Client: The target is the ribosome assembly RNA-binding protein YhbY.

Target sequence: MKLIAKQRQFLKGLGHSLKPVIQVGKDGLSESVLSSISKALDDHELIKINVLETADLDRKIAPQLLASAVNAEVVQTLGRKILLFRRNKKKPKIQLPDTPELKDTREK

Starting nanobody: QVQLQESGGGLVQAGGSLRLSCAAAGRTDSIIFMGWFRQAPGKEREFVGTMIWITGETYYADSVKGRFIISRDNAKNTVYLQMNSLKPEDTAVYYCAALAPIPDTSGIHYYWGQGTQVTVSS

This is the structural model for those sequences.
């Protein structure tokens, strides 16, 4: 699912006060870490994660790499903190602006 | 449901070069990453580098940055690891890895090759 600008700004606002729920360290691209992130996205849709200095991931690339791995959108990056969003189509948690239903189309 | 085949490992002197290849077969249309991990004796498997398949962007562990180069042949679903300026510390079994979603779930899974030995002698 692709977020439009209004939705992205809305999620930034919701995410401002969130604390990181997952610390990404040395095992950052492991199946275990990625599955934990995916599970947290299923449970909350919007999560913040922290990429530790011990992670063997370049801080500039880690946001897109991790988001791509779990099929999520990067909402915001602030230092080592990354705000990720993934809609739970079966059990939506967050009401996005301008989404009476799905915004993405399968033709795209 | 991705099968990976590595090739190109071997014995090389320090300062030398090797090129590893990894060909993907099966359900390759959903691959997120293709890349490389390695495992030295007595150590845990560690990240070497990867390419985001859809964008072609590459990412490397600090220990190999500037020496190792990942490239691809999209027509053959093949990723390469060019290893230059090899050091004895690079001695390991190198594994090709493909990250892909598990169909009909929210699960994510690495598919692994069998590994190819790279030995760097002093």
């Amino acid at each position: 699912m692709k977020l439009i600008a209004k939705q992205r700004q809305f999620l930034k606002g919701l995410g401002h006060s969130l604390k990181p729920v997952i610390q990404v360290g040395k095992d950052g691209l492991s199946e275990s870490v990625l599955s934990s992130i995916s599970k947290a996205l299923d449970d909350h849709e919007l999560i913040k994660i922290n990429v530790l200095e011990t992670a063997d991931l370049d801080r500039k690339i880690a946001p897109q790499l991790l988001a791509s791995a779990v099929n999520a959108e990067v909402v915001q990056t602030l230092g080592r903190k990354i705000l990720l969003f993934r809609r739970n189509k079966k059990k939506p948690k967050i009401q996005l602006p301008d989404t009476p239903e799905l915004k993405d189309t399968r033709e795209k | 449901q991705v099968q990976l085949q590595e090739s190109g490992g071997g014995l090389v002197q320090a300062g030398g070069s090797l090129r590893l290849s990894c060909a993907a077969a099966g359900r390759t249309d959903s691959i997120i990453f293709m890349g490389w991990f390695r495992q030295a004796p007595g150590k845990e498997r560690e990240f070497v580098g990867t390419m985001i398949w859809i964008t072609g962007e590459t990412y490397y562990a600090d220990s190999v940055k500037g020496r190792f180069i990942i490239s691809r042949d999209n027509a053959k679903n093949t990723v390469y690891l060019q290893m230059n300026s090899l050091k004895p510390e690079d001695t390991a079994v190198y594994y090709c890895a493909a990250l892909a979603p598990i169909p009909d779930t929210s699960g994510i899974h690495y598919y692994w090759g069998q590994g190819t030995q790279v030995t760097v002698s002093s």

Consultant: Every structure here is a computed model, and every gain, loss or neutral result is a computational estimate.

Client: Numbering sequentially along each chain, what does I32N do in the nanobody's CDR1?

Consultant: The predicted effect is positive. Ile32 only rests against the target's Ala69, whereas Asn32 keeps that contact and hydrogen-bonds to the Ala69 backbone. A small amide probably suits this helix end, where backbone groups can be free to pair. This variant becomes the reference, the design that later edits build on and are compared with.

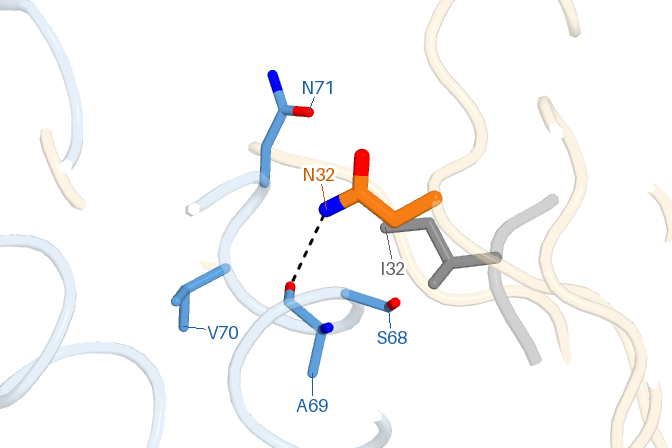
I32N near Ser68, Ala69, Val70 and Asn71, with the old side chain gray, the new one orange and target residues blue. Throughout, dashed lines are the polar contacts of just the one model drawn; some don't hold up in repeat predictions, and the text doesn't count them.

Client: What about P101R, in CDR3?

Consultant: It is expected to hurt. Pro101 has no steady contact, and Arg101 merely grazes the target's Asn71, although the binder's Ser106 gains packing on Ser38. The loop may be giving up proline's rigidity for a charge that finds no partner. The reference stays.

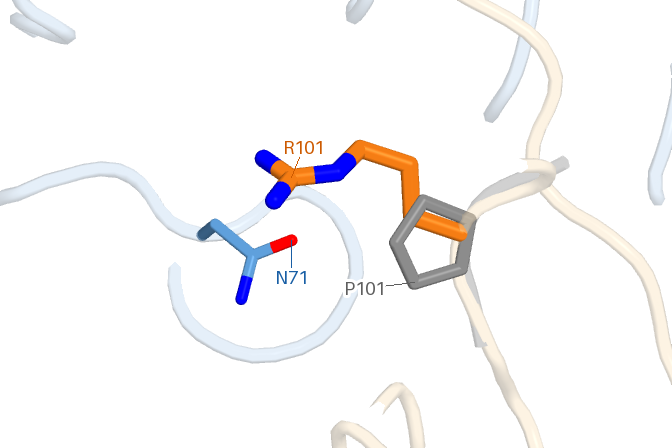
P101R beside the target's Asn71.

Client: And P101R+G107I?

Consultant: Together they are expected to help. Arg101 now forms a salt bridge with the target's Asp42, despite lying near the like-charged Arg86. The binder also gains a hydrogen bond from Asn32 to Asn71, a salt bridge from Asp104 to Lys90 and Ser106 packing on Ser38, while its Asp62 no longer sits close to the target's Asp58.

G107I is all that separates this from the previous variant, yet Ile107, like the glycine, hardly reaches the target's Ser35. I infer that it shapes the loop so that other residues find partners. Both edits enter the reference.

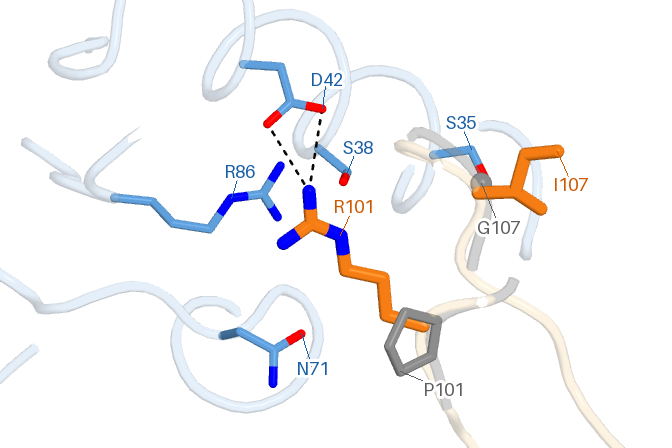
P101R+G107I with the target's Ser35, Ser38, Asp42, Asn71 and Arg86.

Client: How does R101L+I107L fare?

Consultant: The predicted effect is strongly negative. Leu101 cannot pair with the target's Asp42 and only brushes Ser38 and Arg86, while Leu107 stays as marginal to Ser35 as isoleucine is. The binder's Asn32 also loses its bond to Asn71. The missing salt bridge is a plausible cause, but the two edits are not separated.

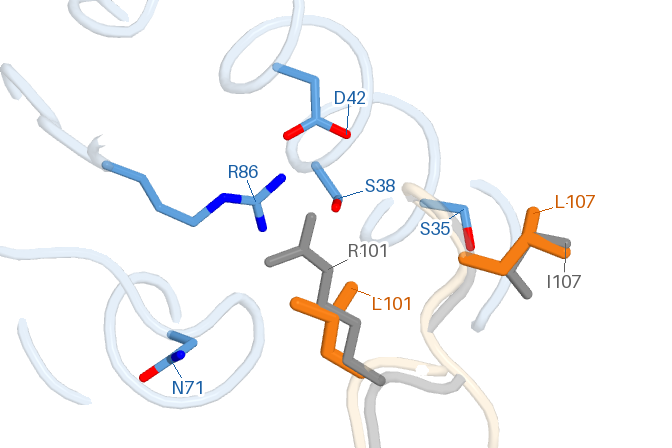
R101L+I107L with the target's Ser35, Ser38, Asp42, Asn71 and Arg86.

Client: What happens with S106R, also in CDR3?

Consultant: It is expected to hurt badly. Ser106 hydrogen-bonds through its backbone to the target's Ser38, packs against Ser38 and Lys39, and bonds to Asp42. With arginine, no reliable binding arrangement emerges. A long, positive side chain probably cannot fit where serine nestles against this helix.

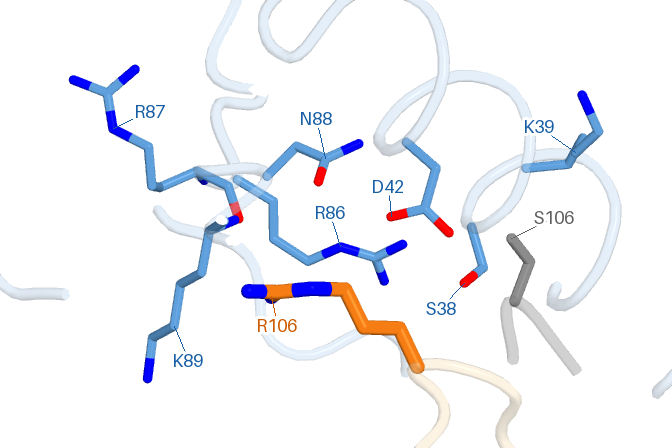
S106R laid onto the earlier design's pose, near the target's Ser38, Lys39, Asp42 and Arg86.

Client: What about N32R+D104G+Y110R, spanning CDR1 and CDR3?

Consultant: The predicted effect is negative. Arg32 touches the target's Ala69 and Asn71 without asparagine's hydrogen bonds, and Gly104 gives up the salt bridge to Lys90. Arg110 still lies against Glu31 but lacks tyrosine's bonds to Leu29 and Glu31, and the binder's Ile108 comes off Val70. With so many losses, no single edit can be blamed.

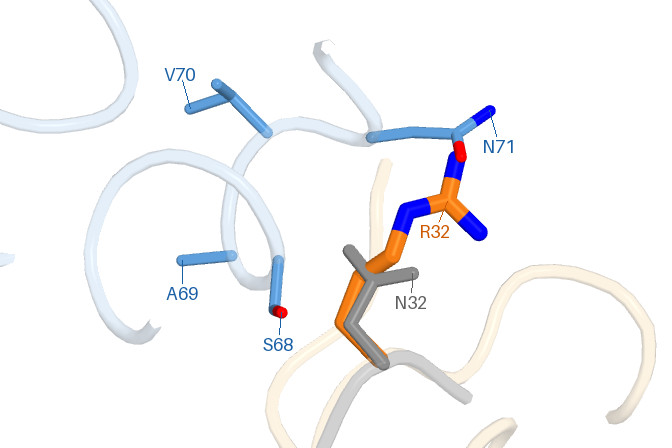
N32R with the target's Ser68, Ala69, Val70 and Asn71.

Client: And N32I+R101Y?

Consultant: This pair is expected to hurt a great deal. The model cannot place the binder with confidence, so there are no new contacts to read. Isoleucine lacks the amide that bonds to the target's Ala69 and Asn71, and tyrosine lacks the charge that pairs with Asp42. Losing both anchors may be too much.

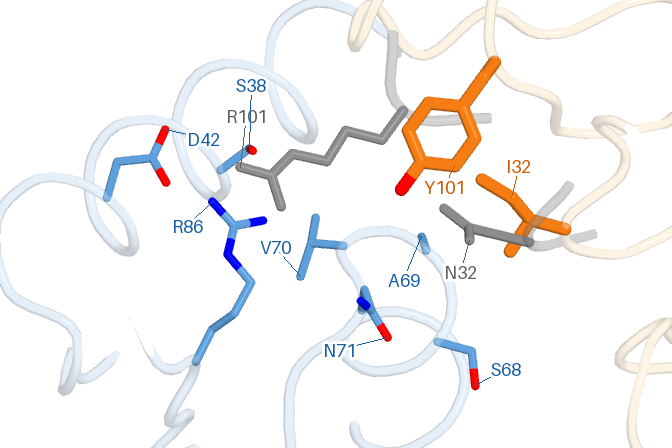
N32I+R101Y with the target's Asp42, Ala69, Asn71 and Arg86 among the neighbors.

Client: What does I54Q do in CDR2?

Consultant: The predicted effect is neutral. Neither isoleucine nor glutamine keeps a steady target contact, which probably explains the tolerance. The binder's Asn32 loses its packing on Ala69 at no apparent cost, and the reference is unchanged.

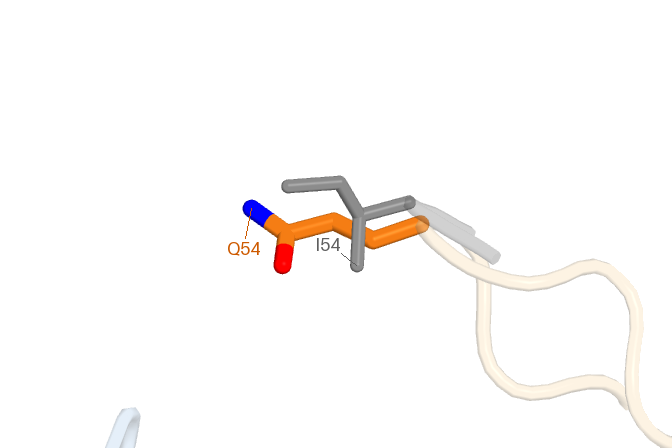
I54Q, with no target residue close enough to be drawn.

Client: How about Y59S+Y110P, in CDR2 and CDR3?

Consultant: A large negative effect is predicted, with no trustworthy pose. In the reference, Tyr59 leans on the target's Ile61, while Tyr110 bonds to the Leu29 backbone and uses its own backbone to bond to Glu31. Serine offers little packing surface, and proline has no backbone NH to donate. Either change could be responsible.

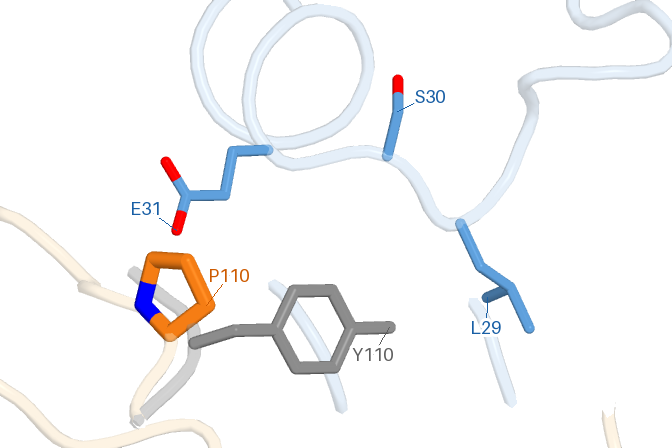
Y110P laid onto the earlier design's pose, beside the target's Leu29, Ser30 and Glu31.

Client: And R101M by itself?

Consultant: It is expected to hurt. Methionine is long and flexible but uncharged, so the salt bridge to the target's Asp42 gives way to glancing contacts with Ser38, Val70 and Arg86. As a single edit, it suggests that the charge in this loop is worth more than relief from the nearby Arg86.

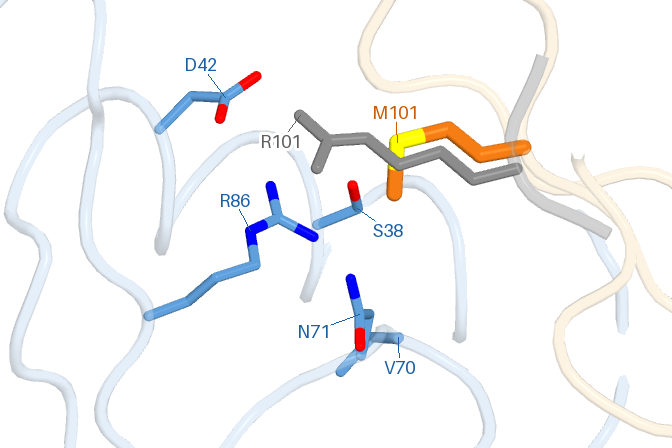
R101M with the target's Ser38, Asp42, Val70, Asn71 and Arg86.

Client: What comes of H109R+Y110R, in CDR3?

Consultant: The predicted effect is positive, and both edits join the reference. His109 hydrogen-bonds to and packs against the target's Glu31, whereas Arg109 scarcely meets it. Arg110 preserves tyrosine's bonds to Leu29 and Glu31 and its packing on Glu31. These contacts do not explain the gain. Extra positive charge near the acidic Glu31 might contribute, but no salt bridge appears, and neither edit earns the credit alone.

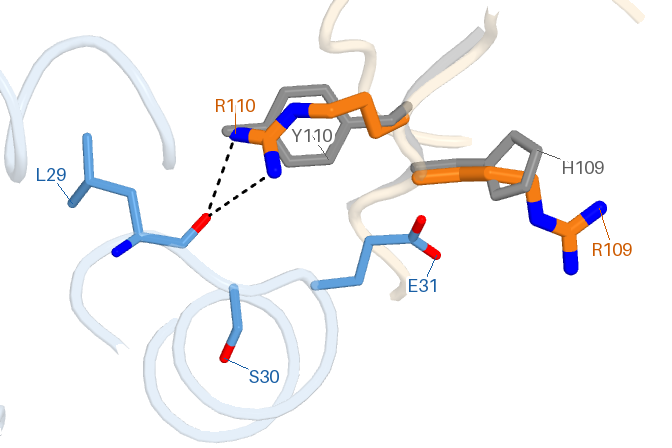
H109R+Y110R beside the target's Leu29, Ser30 and Glu31.

Client: What does I54Q do on this new reference?

Consultant: Again, essentially no change is expected. Position 54 has no lasting contact with the target before or after, so the edit is not kept.

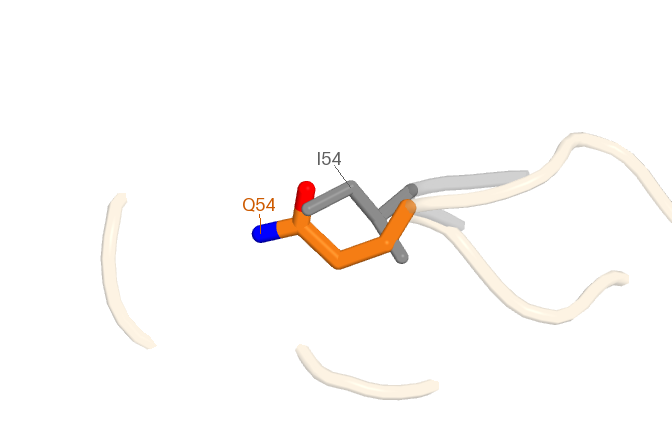
I54Q, with no target residue near enough to show.

Client: And F33L+I52M+I54Q, across CDR1 and CDR2?

Consultant: The combination is expected to help. Leu33 covers the same target residues as phenylalanine: Leu65, Ser68 and Ala69. Ile52 reaches only Ser68, but Met52 extends along the helix to Ile61, Gln64 and Leu65 as well. Gln54 just grazes Asn71. Elsewhere, the binder's Asn32 loses its bond to Asn71, and its Leu99 leaves Ala69.

Flexible methionine, perhaps given room by the smaller leucine, plausibly fits this largely hydrophobic face better, though no variant isolates it. All three edits pass into the reference.

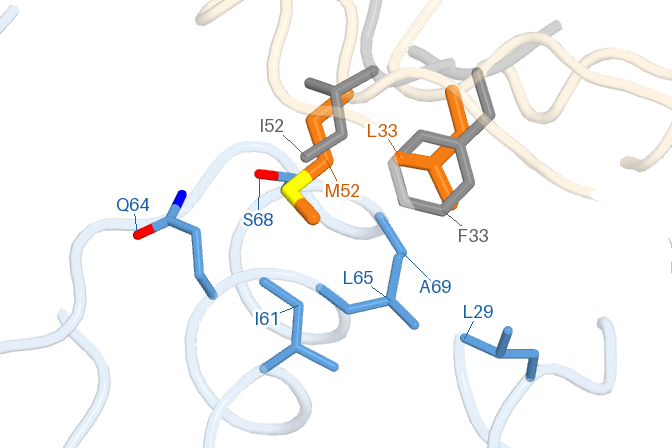
F33L+I52M against the target's Ile61, Gln64, Leu65, Ser68 and Ala69.

Client: What about D104E, in CDR3?

Consultant: Its predicted effect is negligible. Both acids form a salt bridge with the target's Lys90, whose flexible side chain can probably accommodate the extra length. The reference keeps Asp104.

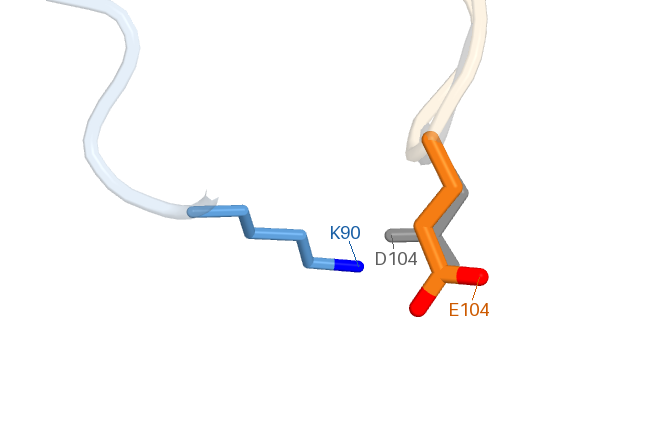
D104E beside the target's Lys90.

Client: How does Y59N+S106R turn out?

Consultant: It is expected to hurt severely, and the binder adopts a different pose. Tyr59 packs on the target's Asp58 and Ile61, whereas Asn59 only skims Ser68. Arg106 abandons serine's site at Ser38, Lys39 and Asp42 for a backbone-to-backbone bond with Glu31. This fits the earlier result for S106R alone, leaving the share of Y59N unknown.

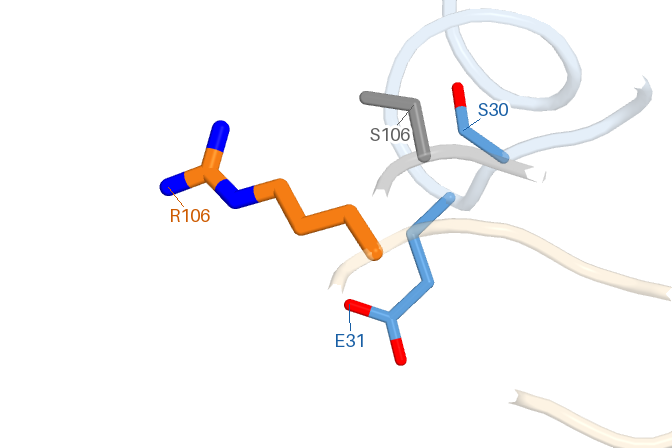
S106R near the target's Ser30 and Glu31, with the old binder laid onto the new pose.

Client: And L33Y?

Consultant: The predicted effect is sharply negative. Tyr33 retains leucine's packing on the target's Leu65, Ser68 and Ala69 and adds a hydrogen bond to the Leu65 backbone, while the binder's Leu99 regains Ala69. The contacts alone do not account for the loss. Since phenylalanine is tolerated in earlier references, the cost may come from burying a hydroxyl or from crowding alongside Met52.

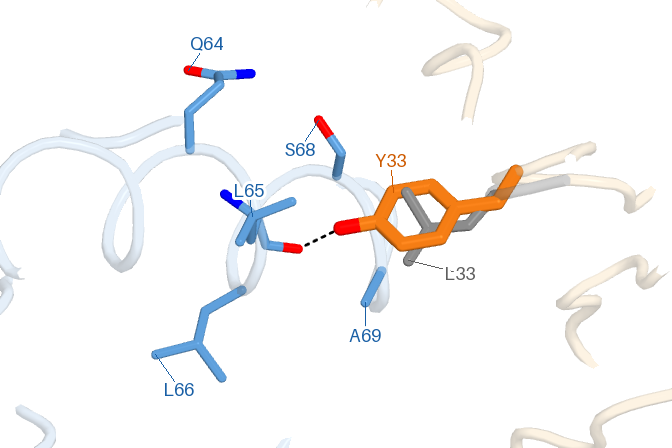
L33Y against the target's Gln64, Leu65, Leu66, Ser68 and Ala69.

Client: What about M52I+R101E?

Consultant: That is expected to hurt considerably. Ile52 keeps the target's Gln64 and Ser68 but loses Ile61 and Leu65, although the binder's Tyr59 picks up Gln64. Glu101 has no bridge to Asp42 and only brushes Val70 and Asn71. Reduced packing and a charge that would repel Asp42 may both contribute.

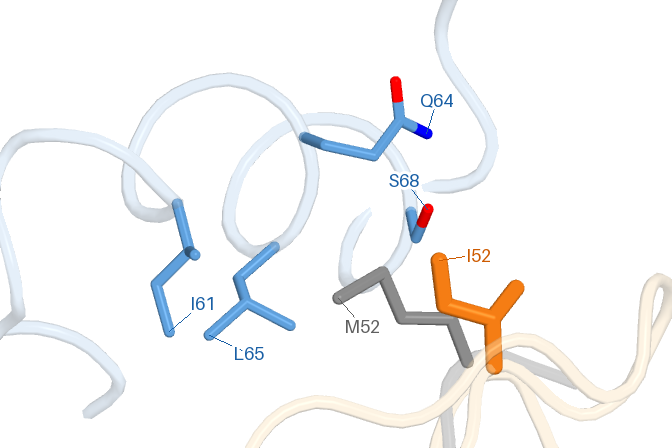
M52I with the target's Ile61, Gln64, Leu65 and Ser68.

Client: And N32R+M34I+M52I?

Consultant: The prediction is a strongly negative effect. Arg32 rests on the target's Ala69 without asparagine's backbone bond, and Ile52 retreats to Ser68 alone. The binder's position 34 has no steady target contact as methionine or isoleucine, so any influence there is likely indirect. The edits' individual costs remain unresolved.

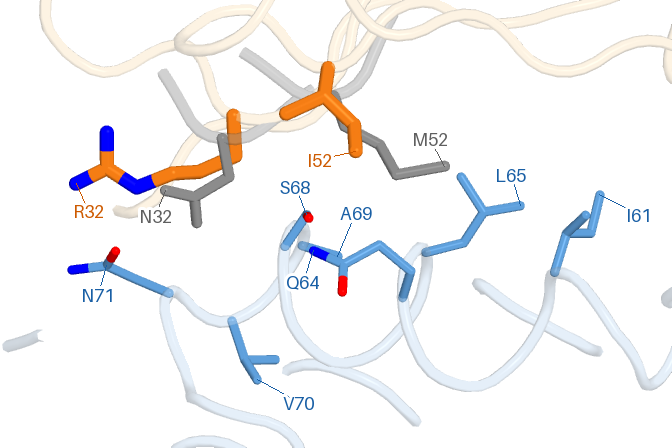
M52I+N32R along the target's Ile61, Gln64, Leu65, Ser68, Ala69, Val70 and Asn71.

Client: Which design is best overall?

Consultant: The reference carrying I32N+F33L+I52M+I54Q+P101R+G107I+H109R+Y110R. It is predicted to be far better than the start, with a confidently modelled interface.

Final nanobody: QVQLQESGGGLVQAGGSLRLSCAAAGRTDSINLMGWFRQAPGKEREFVGTMMWQTGETYYADSVKGRFIISRDNAKNTVYLQMNSLKPEDTAVYYCAALARIPDTSIIRRYWGQGTQVTVSS

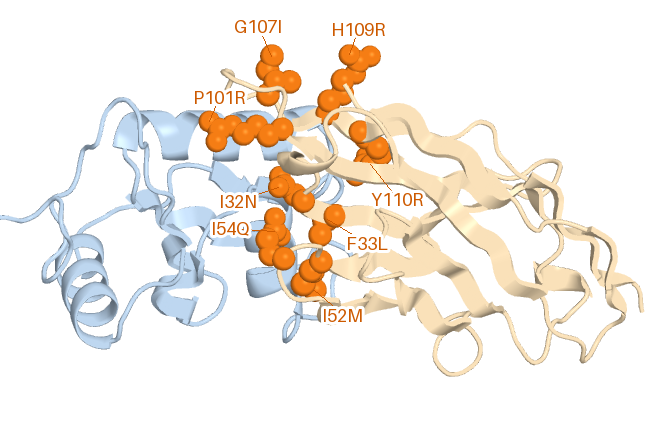
The whole final complex, with the target pale blue, the binder pale orange and side chains that differ from the start as orange spheres.

Client: So what does this target want from a binder?

Consultant: Along the target helix from Ile61 to Ala69, the predictions favor well-fitted packing from the binder's Leu33, Met52 and Tyr59, with a small amide at 32 bonding to the Ala69 backbone. Position 54 accepts isoleucine or glutamine.

On the helix from Glu31 to Asp42, they favor hydrophobic Leu99 and Ile108 against the target's Leu34, a small polar Ser106 at Ser38 and Asp42, and Arg101 paired with Asp42, supported by Ile107. Either acid at 104 serves the target's Lys90. Position 110 should preserve its hydrogen bonds to Leu29 and Glu31, and arginines at 109 and 110 are favored as a pair.

The predictions argue against arginine at 106, tyrosine at 33, and trading Arg101 for an uncharged or acidic residue. Arginine at 32, proline at 110, smaller side chains at 59, glycine at 104 and a return to isoleucine at 52 also look unfavorable, though that evidence comes only from combined edits.